The target is the copper-sensing transcriptional repressor CsoR from Chloroflexota.

Target sequence: MAKRSSKVSRGSVRGALLRSAPAPQVQVYLTPEQERALDARLARIEGHLAAVRRMLAEHQDCNSLLVQLAAVKAALNQAIITLLESHMDACIIACAMDEDSRAALEGLKEAMAIVLRKT

Starting binder sequence: SSEEERIAIYKEMADFYEGLAGAMLDPEAKEANEQAAKVLRILASLTPEEFAKHLGELIALYIKAAKKAVRRLVLTQKLDREKLERVFRRFVN

Structure prediction before any mutation:
């Protein structure tokens, strides 16, 4: 039977485990609790966006759509902030405990660059 | 030693935050990045005994400054793009 797991094993956390690789890949530093919280936040954003699509199909006025789209954008910004904050927490904790400190620092720098270079 | 590596990492982190501060056009983002760097340099300057005694307080101060910095940065997007790219070229690749 086909497995029901997400099958996202290719590369998502693999870069952090490949210490000898030329450059560290971006890595999400989340506890299981933080991961669940982020997933719940993303699920709420999905539901909100689905509601906006229904408003569009119902031909609601442009200003009502813009208010909702601005709210979705604000919610996405909070998710980005949360993820960057998780990198910051992971980096300082790793350094304080002398565990994977270099990898954590490189991950934080890369996460900041991803967010800020393309905006 | 692991102490020497930790100190080097804190100094590199401080240099990174100072670079970011130089690229911020928002005064609160600039100040928050500068404060984060300042705390990291204090952490890098401590003896092992001082580090054990003050780590919790200094981590809390760093986290407060760093979280303010990232919030201002993401929400305002008031950035000197040339300076920011120089920071990323220096510290990221």
């Amino acid at each position: 039977m086909a497995k029901r797991s997400s099958k996202v094993s290719r590369g998502s956390v693999r870069g952090a485990l490949l210490r000898s690789a030329p450059a560290p890949q971006v890595q999400v530093y989340l506890t299981p609790e933080q991961e669940r919280a982020l997933d719940a936040r993303l699920a709420r954003i999905e539901g909100h966006l689905a509601a906006v699509r229904r408003m569009l199909a119902e031909h609601q006025d442009c200003n009502s759509l813009l208010v909702q789209l601005a709210a979705v954008k604000a919610a996405l910004n909070q998710a980005i902030i949360t993820l960057l904050e998780s990198h910051m927490d992971a980096c300082i904790i790793a350094c304080a405990m002398d565990e994977d400190s270099r990898a954590a620092l490189e991950g934080l720098k890369e996460a900041m660059a991803i967010v800020l270079r393309k905006t | 030693s692991s102490e020497e590596e930790r100190i080097a990492i804190y100094k590199e982190m401080a240099d990174f935050y100072e670079g970011l501060a130089g690229a911020m056009l928002d005064p609160e983002a600039k100040e928050a990045n500068e404060q984060a760097a300042k705390v990291l340099r204090i952490l890098a300057s401590l003896t092992p005994e001082e580090f054990a005694k003050h780590l919790g307080e200094l981590i809390a101060l760093y986290i407060k400054a760093a979280k303010k910095a990232v919030r201002r940065l993401v929400l305002t997007q008031k950035l000197d793009r040339e300076k920011l790219e120089r920071v990323f070229r220096r510290f990221v690749n």

All structures here were predicted by computer, and every outcome was calculated from the modelled interface rather than measured.

## Round 1: p.Gln77Glu and p.Val92Ser

With two binder loop edits, p.Gln77Glu and p.Val92Ser, predicted affinity fell. Val92 had rested against target Lys109 and Ala113, while Gln77 had only grazed target Thr119. Neither replacement held a steady contact. Losing the valine's nonpolar surface was a plausible cause, though the edits were not separated. The starting design remained the baseline.

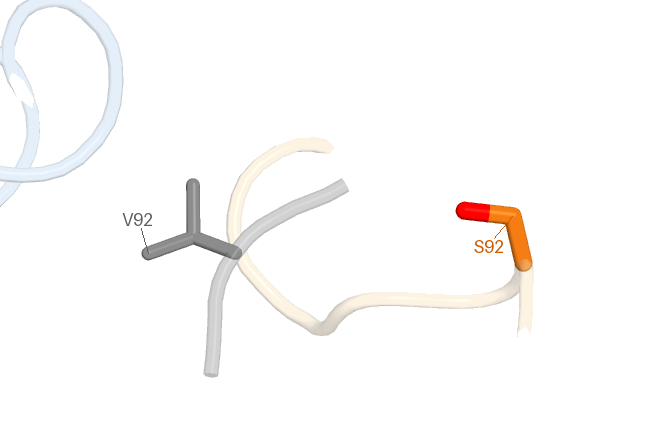
The p.Val92Ser site with the old binder laid onto the new pose, old side chain gray and new orange; target residues, blue in close-ups, are too distant to appear. Throughout, dashed lines are the polar contacts of just the one model drawn; the text follows the consensus of the predictions, so the two can differ.

## Round 2: p.Ile59Gln

The helix 3 edit p.Ile59Gln raised predicted affinity. Glutamine preserved the isoleucine's packing against target Ile92 and added a hydrogen bond to that residue's backbone. Its methylenes and terminal amide can serve both purposes, which probably explained the gain, even though binder Ser2 lost a hydrogen bond to target Asp98. This variant became the baseline.

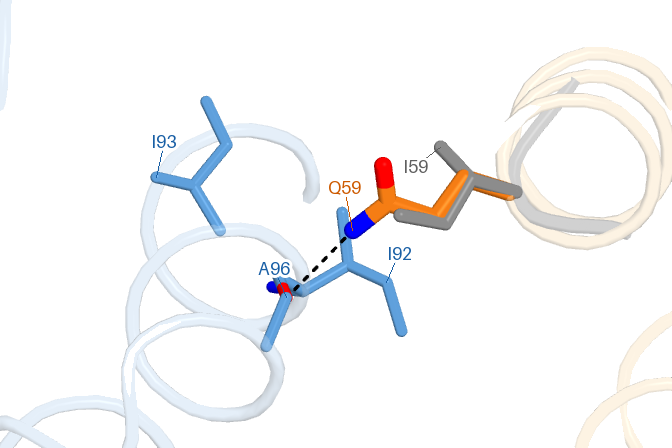
Binder edit p.Ile59Gln beside target Ile92, Ile93 and Ala96.

## Round 3: p.Ile9Asn

After p.Ile9Asn in helix 1, predicted affinity fell, and the edit was dropped. Ile9 had nestled among target Cys95, Ser101, Arg102 and Leu105. Asparagine instead formed hydrogen bonds to target Ser101 and Arg102. Unlike in round 2, the new bonds came at the expense of hydrophobic packing, apparently a poor trade.

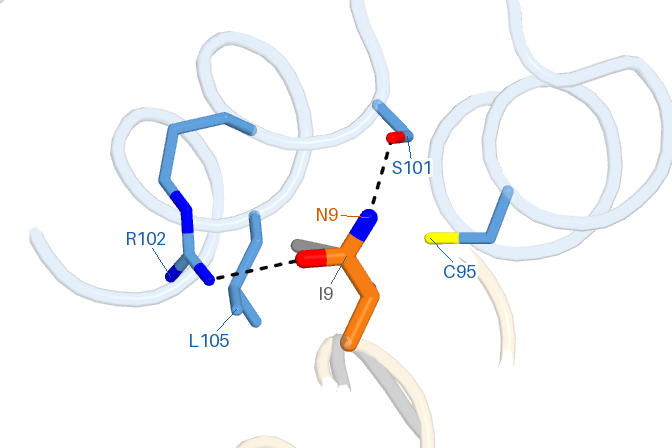
Binder edit p.Ile9Asn among target Cys95, Ser101, Arg102 and Leu105.

## Round 4: p.Leu20Gln

Further along helix 1, p.Leu20Gln made predicted affinity fall sharply. Leu20 had only brushed target Met112, yet the variant could not be placed reliably on the target. So slight a contact did not explain the loss; the leucine may have supported the binder's own fold. It was retained.

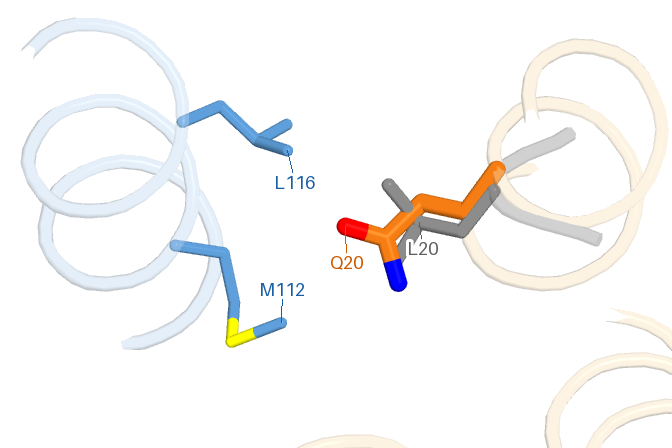
Binder edit p.Leu20Gln with target Met112 and Leu116.

## Round 5: p.Phe88Leu

Predicted affinity was about the same with p.Phe88Leu in helix 4, so the baseline stood. Phe88 had spanned target Met112, Ala113, Leu116 and Arg117, of which leucine reached only Ala113 and Arg117. A smaller hydrophobic side chain therefore seemed sufficient here.

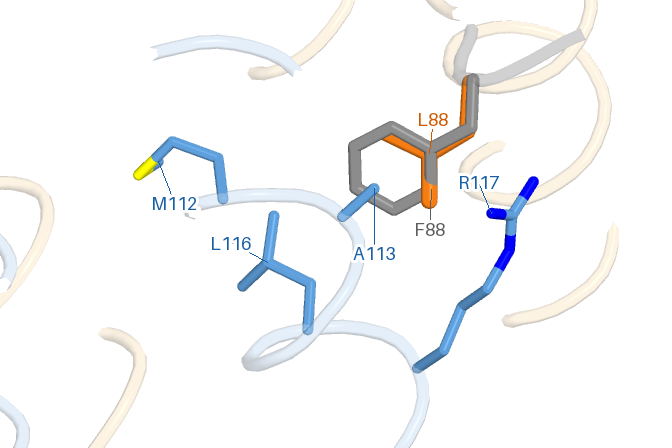
Binder edit p.Phe88Leu with target Met112, Ala113, Leu116 and Arg117.

## Round 6: p.Met13Arg and p.Phe16Arg

Together, p.Met13Arg and p.Phe16Arg in helix 1 brought a steep fall in predicted affinity and were discarded. Met13 had lain against target Cys91 and Leu105, and Phe16 against target Lys109 and Met112. The variant had no dependable binding pose. Positive charges were probably hard to bury on this largely nonpolar patch beside a lysine, although neither edit was tested alone.

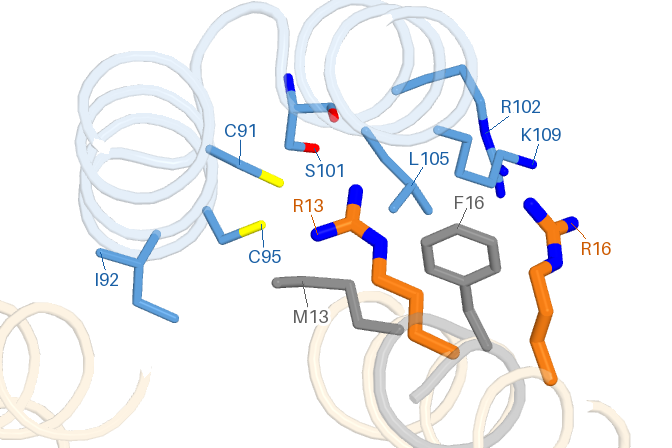
Binder edits p.Met13Arg and p.Phe16Arg, laid onto the earlier design's pose, with target residues including Cys91, Leu105 and Lys109.

## Round 7: p.Tyr10Phe and p.Val92Arg

Predicted affinity fell when p.Tyr10Phe in helix 1 was paired with p.Val92Arg in the terminal loop. Phe10 preserved the tyrosine's contacts with target Ile92 and Cys95, whereas Arg92 gave up the valine's packing against target Lys109 and Glu110. This echoed round 1, but the missing tyrosine hydroxyl could also have mattered, as could the loss of binder Arg6's salt bridge to target Asp98. Neither edit was kept.

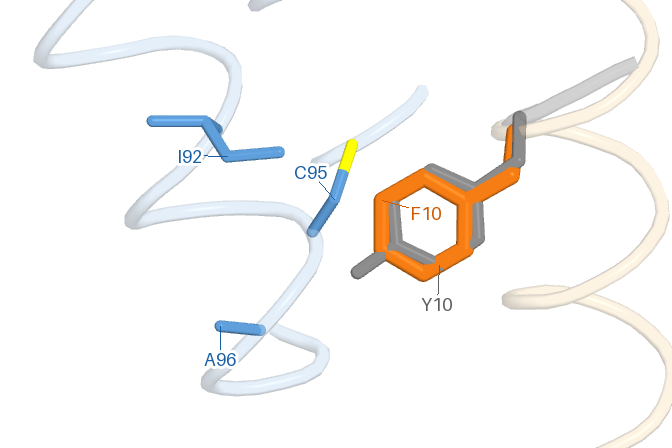
Binder edit p.Tyr10Phe near target Ile92, Cys95 and Ala96.

## Round 8: p.Tyr10Trp and p.Glu12Ser

The helix 1 pair p.Tyr10Trp and p.Glu12Ser lowered predicted affinity and was set aside. Trp10 still touched target Cys95 but no longer target Ile92. Glu12 had formed salt bridges with target Arg102 and Lys109 and leaned on target Leu105, while serine merely skimmed the lysine. Either the lost charge pairing or the bulkier ring could have been responsible.

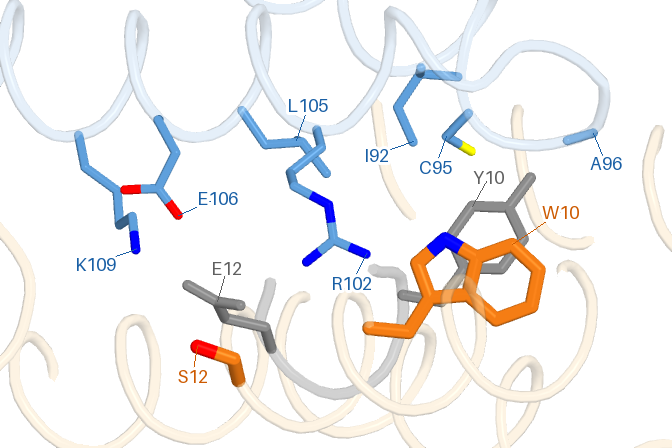
Binder edits p.Tyr10Trp and p.Glu12Ser with target residues including Ile92, Cys95, Arg102 and Lys109.

## Round 9: p.Glu12Arg and p.Val74Met

Combining p.Glu12Arg in helix 1 with p.Val74Met in helix 3 sent predicted affinity far below the baseline. Met74 kept the valine's contacts with target Asn77 and Ile81 and also reached target Val115 and Thr119. Arg12, however, replaced the glutamate's salt bridges with a positive charge near target Lys109. Repulsion was a likely contributor, though the methionine's extra contacts were not necessarily helpful either. Both edits were dropped.

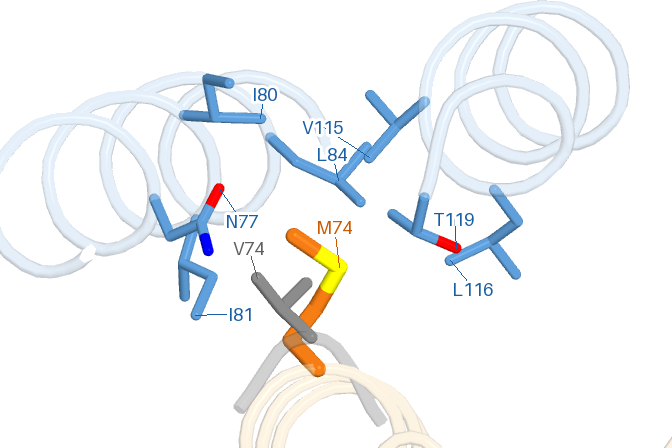
Binder edit p.Val74Met with target residues including Asn77, Ile81, Val115 and Thr119.

## Round 10: p.Phe88Tyr

With p.Phe88Tyr in helix 4, predicted affinity fell, so phenylalanine stayed. Tyrosine held on to target Ala113 and Arg117 but lost target Met112 and Leu116. Leucine had lost the same contacts without penalty, so they could not explain the fall by themselves. The added hydroxyl may have been costly to accommodate in nonpolar surroundings.

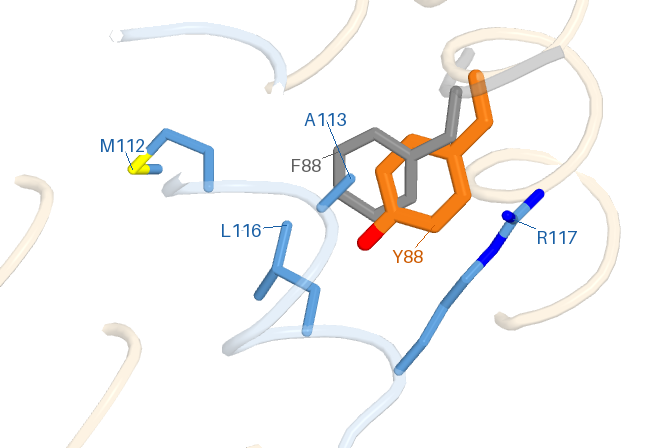
Binder edit p.Phe88Tyr beside target Met112, Ala113, Leu116 and Arg117.

## Round 11: p.Glu5Met and p.Leu75Met

The edits p.Glu5Met in helix 1 and p.Leu75Met in helix 3 left predicted affinity essentially unchanged. Binder position 5 made only glancing contact with target Ser101 before and after, and Met75 took over the leucine's place against target Ile81. Both positions appeared tolerant, and the baseline stayed as it was.

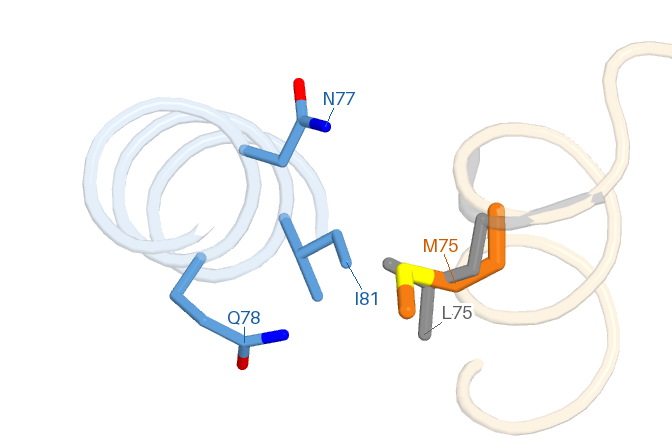
Binder edit p.Leu75Met with target Asn77, Gln78 and Ile81.

## Round 12: p.Arg6Glu and p.Arg81Tyr

Predicted affinity fell heavily with p.Arg6Glu in helix 1 and p.Arg81Tyr in helix 4, and neither was retained. Arg6 had touched target Cys95 and paired with target Asp98, while Arg81 had donated hydrogen bonds to the backbone of target Leu116 and Thr119. The binder shifted, leaving Glu6 against target Gly15 and Tyr81 against target Lys118. One or both arginines probably helped fix its orientation.

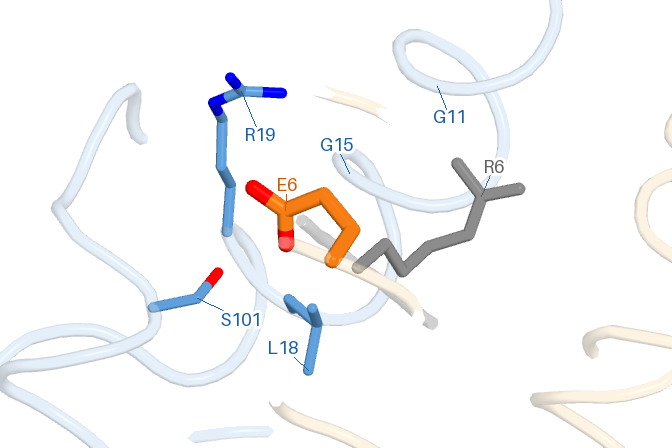
Binder edit p.Arg6Glu, with the old binder laid onto the new pose, near target residues including Gly15, Leu18 and Arg19.

## Round 13: p.Leu79Lys

In the loop between helices 3 and 4, p.Leu79Lys produced a large fall in predicted affinity and was rejected. Leu79 had lightly touched target Leu116, and lysine found no stable partner. Contacts were rearranged elsewhere, with binder Leu75 leaving target Ile81 and binder Phe88 leaving target Arg117. The direct contact explained little; perhaps the leucine had helped position the neighboring helices.

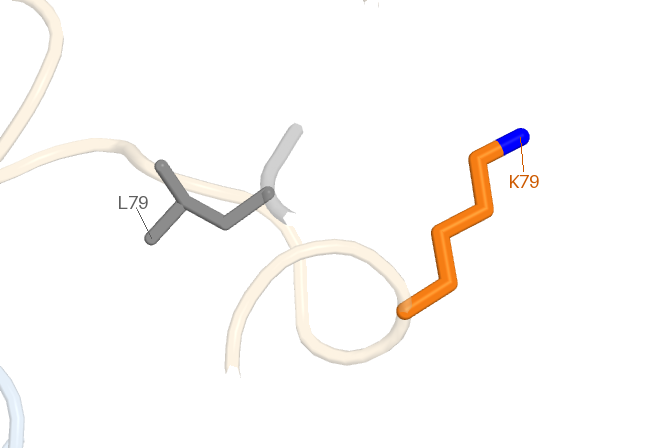
Binder edit p.Leu79Lys, with the old binder laid onto the new pose and no target residue near enough to draw.

## Round 14: p.Tyr17Asp and p.Arg71Gln

When p.Tyr17Asp in helix 1 accompanied p.Arg71Gln in helix 3, predicted affinity fell steeply. Tyr17 had grazed target Met88 and Leu108, but the binder moved and Asp17 grazed target Lys73 instead. Gln71 lost the arginine's hydrogen bond to target Gln78 and its packing against target Ile81. Exchanging an aromatic ring for a charge may have disturbed the binder's core, but this pair could not establish that. The baseline was unchanged.

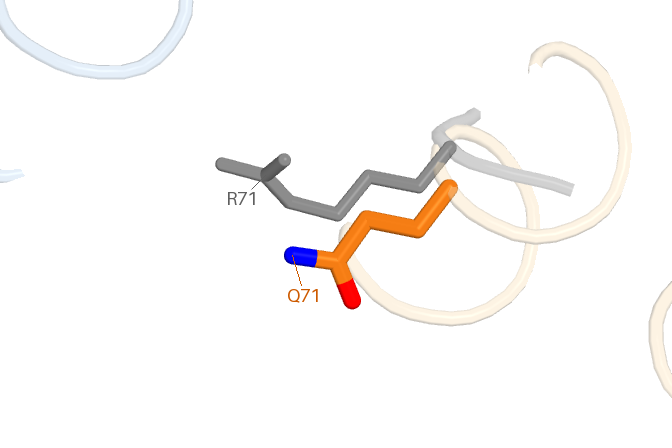
Binder edit p.Arg71Gln, with the old binder overlaid on the new pose and no target residue within drawing range.

## Round 15: p.Ile63Leu and p.Leu73Met

Predicted affinity rose with p.Ile63Leu and p.Leu73Met, both in helix 3. Binder position 63 stayed against target Ile92 but exchanged target Asp89 for Met88, a more natural partner for a hydrocarbon side chain. Met73 maintained the leucine's contact with target Leu116. Binder Phe51 also gained contact with target Ala96, and binder Val70 with target Ile81. Better hydrophobic fit was a reasonable explanation, though neither edit could be credited alone. Both entered the baseline alongside Gln59.

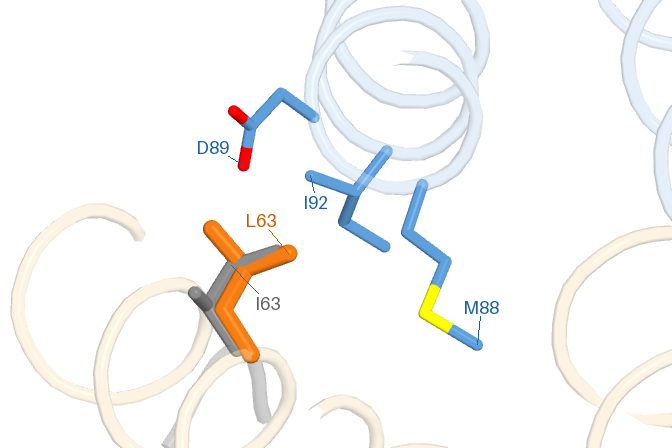
Binder edit p.Ile63Leu beside target Met88, Asp89 and Ile92.

## Round 16: p.Arg71Leu

The helix 3 edit p.Arg71Leu made little difference to predicted affinity and was not adopted. Leucine only brushed target Gln78 and Ile81, giving up the arginine's hydrogen bond and closer packing. Those contacts thus looked dispensable, which pointed indirectly to p.Tyr17Asp as the greater problem in round 14.

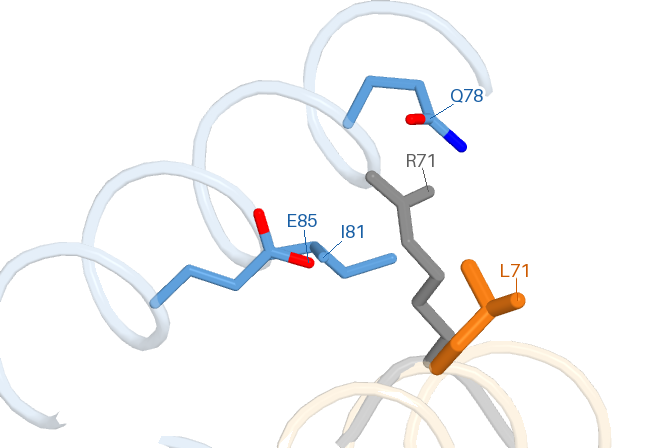
Binder edit p.Arg71Leu with target Gln78, Ile81 and Glu85.

## Round 17: p.Ser2Thr

Predicted affinity held steady after p.Ser2Thr at the start of helix 1. Both small hydroxyl-bearing side chains sat against target Asp98, and the extra methyl group found no new partner. The baseline kept serine.

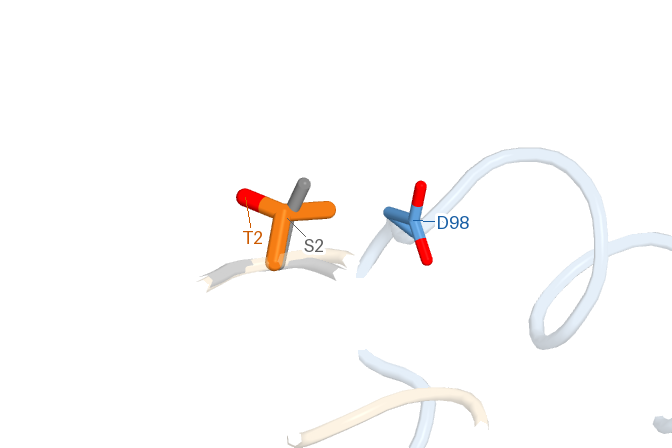
Binder edit p.Ser2Thr next to target Asp98.

## Round 18: p.Tyr62Met

Introducing p.Tyr62Met into helix 3 lowered predicted affinity, so tyrosine remained. Methionine still met target Ile92, but in helix 1, binder Ile9 and Tyr10 both lost target Cys95, and Tyr10 also lost target Ile92. The aromatic ring may have braced that helix in a way the flexible methionine could not.

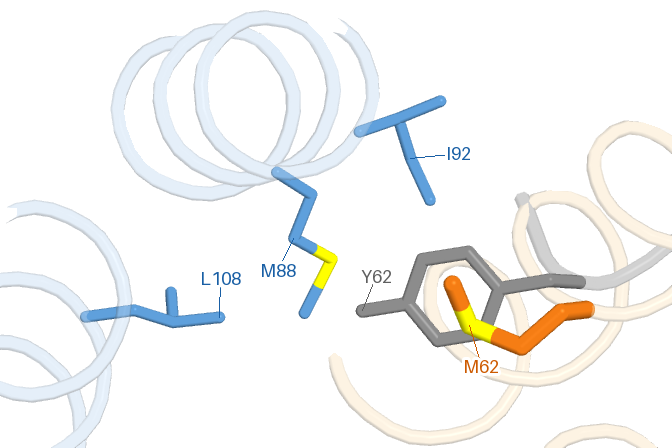
Binder edit p.Tyr62Met with target Met88, Ile92 and Leu108.

## Round 19: p.Met13Gly and p.Leu55Phe

With p.Met13Gly in helix 1 and p.Leu55Phe in helix 3, predicted affinity fell, and neither was carried forward. Glycine left only a trace of the methionine's contact with target Leu105. Phe55 kept target Ala96 and reached target Ile92, but binder Gln59 lost its hydrogen bond there. A cavity, glycine's weak helix preference or crowding by the new ring could each have contributed.

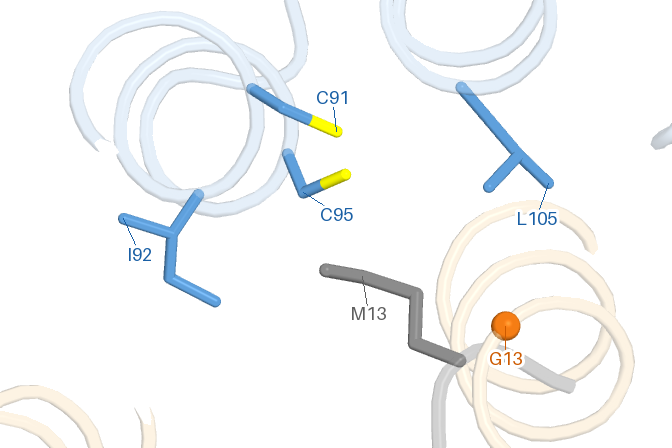
Binder edit p.Met13Gly with target Cys91, Ile92, Cys95 and Leu105.

## What the predictions favored

The best design was that of round 15, carrying p.Ile59Gln, p.Ile63Leu and p.Leu73Met, with predicted affinity far above the start.

Final binder sequence: SSEEERIAIYKEMADFYEGLAGAMLDPEAKEANEQAAKVLRILASLTPEEFAKHLGELQALYLKAAKKAVRRMVLTQKLDREKLERVFRRFVN

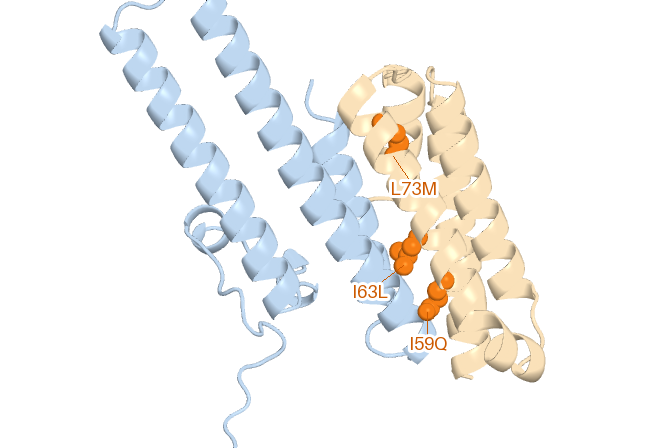
The whole final complex, target pale blue and binder pale orange, with side chains that differ from the start as orange spheres.

The predictions favored a hydrophobic face covering target Ile81, Met88, Ile92, Leu105, Met112 and Leu116. The binder supplied it mainly through nonpolar Ile9, Met13, Leu63, Val70, Met73 and Val74, together with aromatic Tyr10, Phe16 and Tyr62. Binder position 88 accepted phenylalanine or leucine but fared worse with tyrosine, and both variants lacking Val92 ranked lower.

Around that face, the favored design matched polar groups to their partners. Binder Gln59 bonded to the backbone of target Ile92 without sacrificing packing, and binder Arg81 reached the backbone at the target's C-terminal end. Positive Arg6 faced target Asp98, while negative Glu12 faced target Arg102, although these charged positions were edited only alongside others. Binder positions 2, 5, 71 and 75 each tolerated a substitution.

The predictions argued against reversing those charges, putting polar or charged groups into the hydrophobic face, or making binder Leu20, Leu79 and probably Tyr17 more polar. These last residues hardly touched the target, yet variants that changed them suffered large falls in predicted affinity.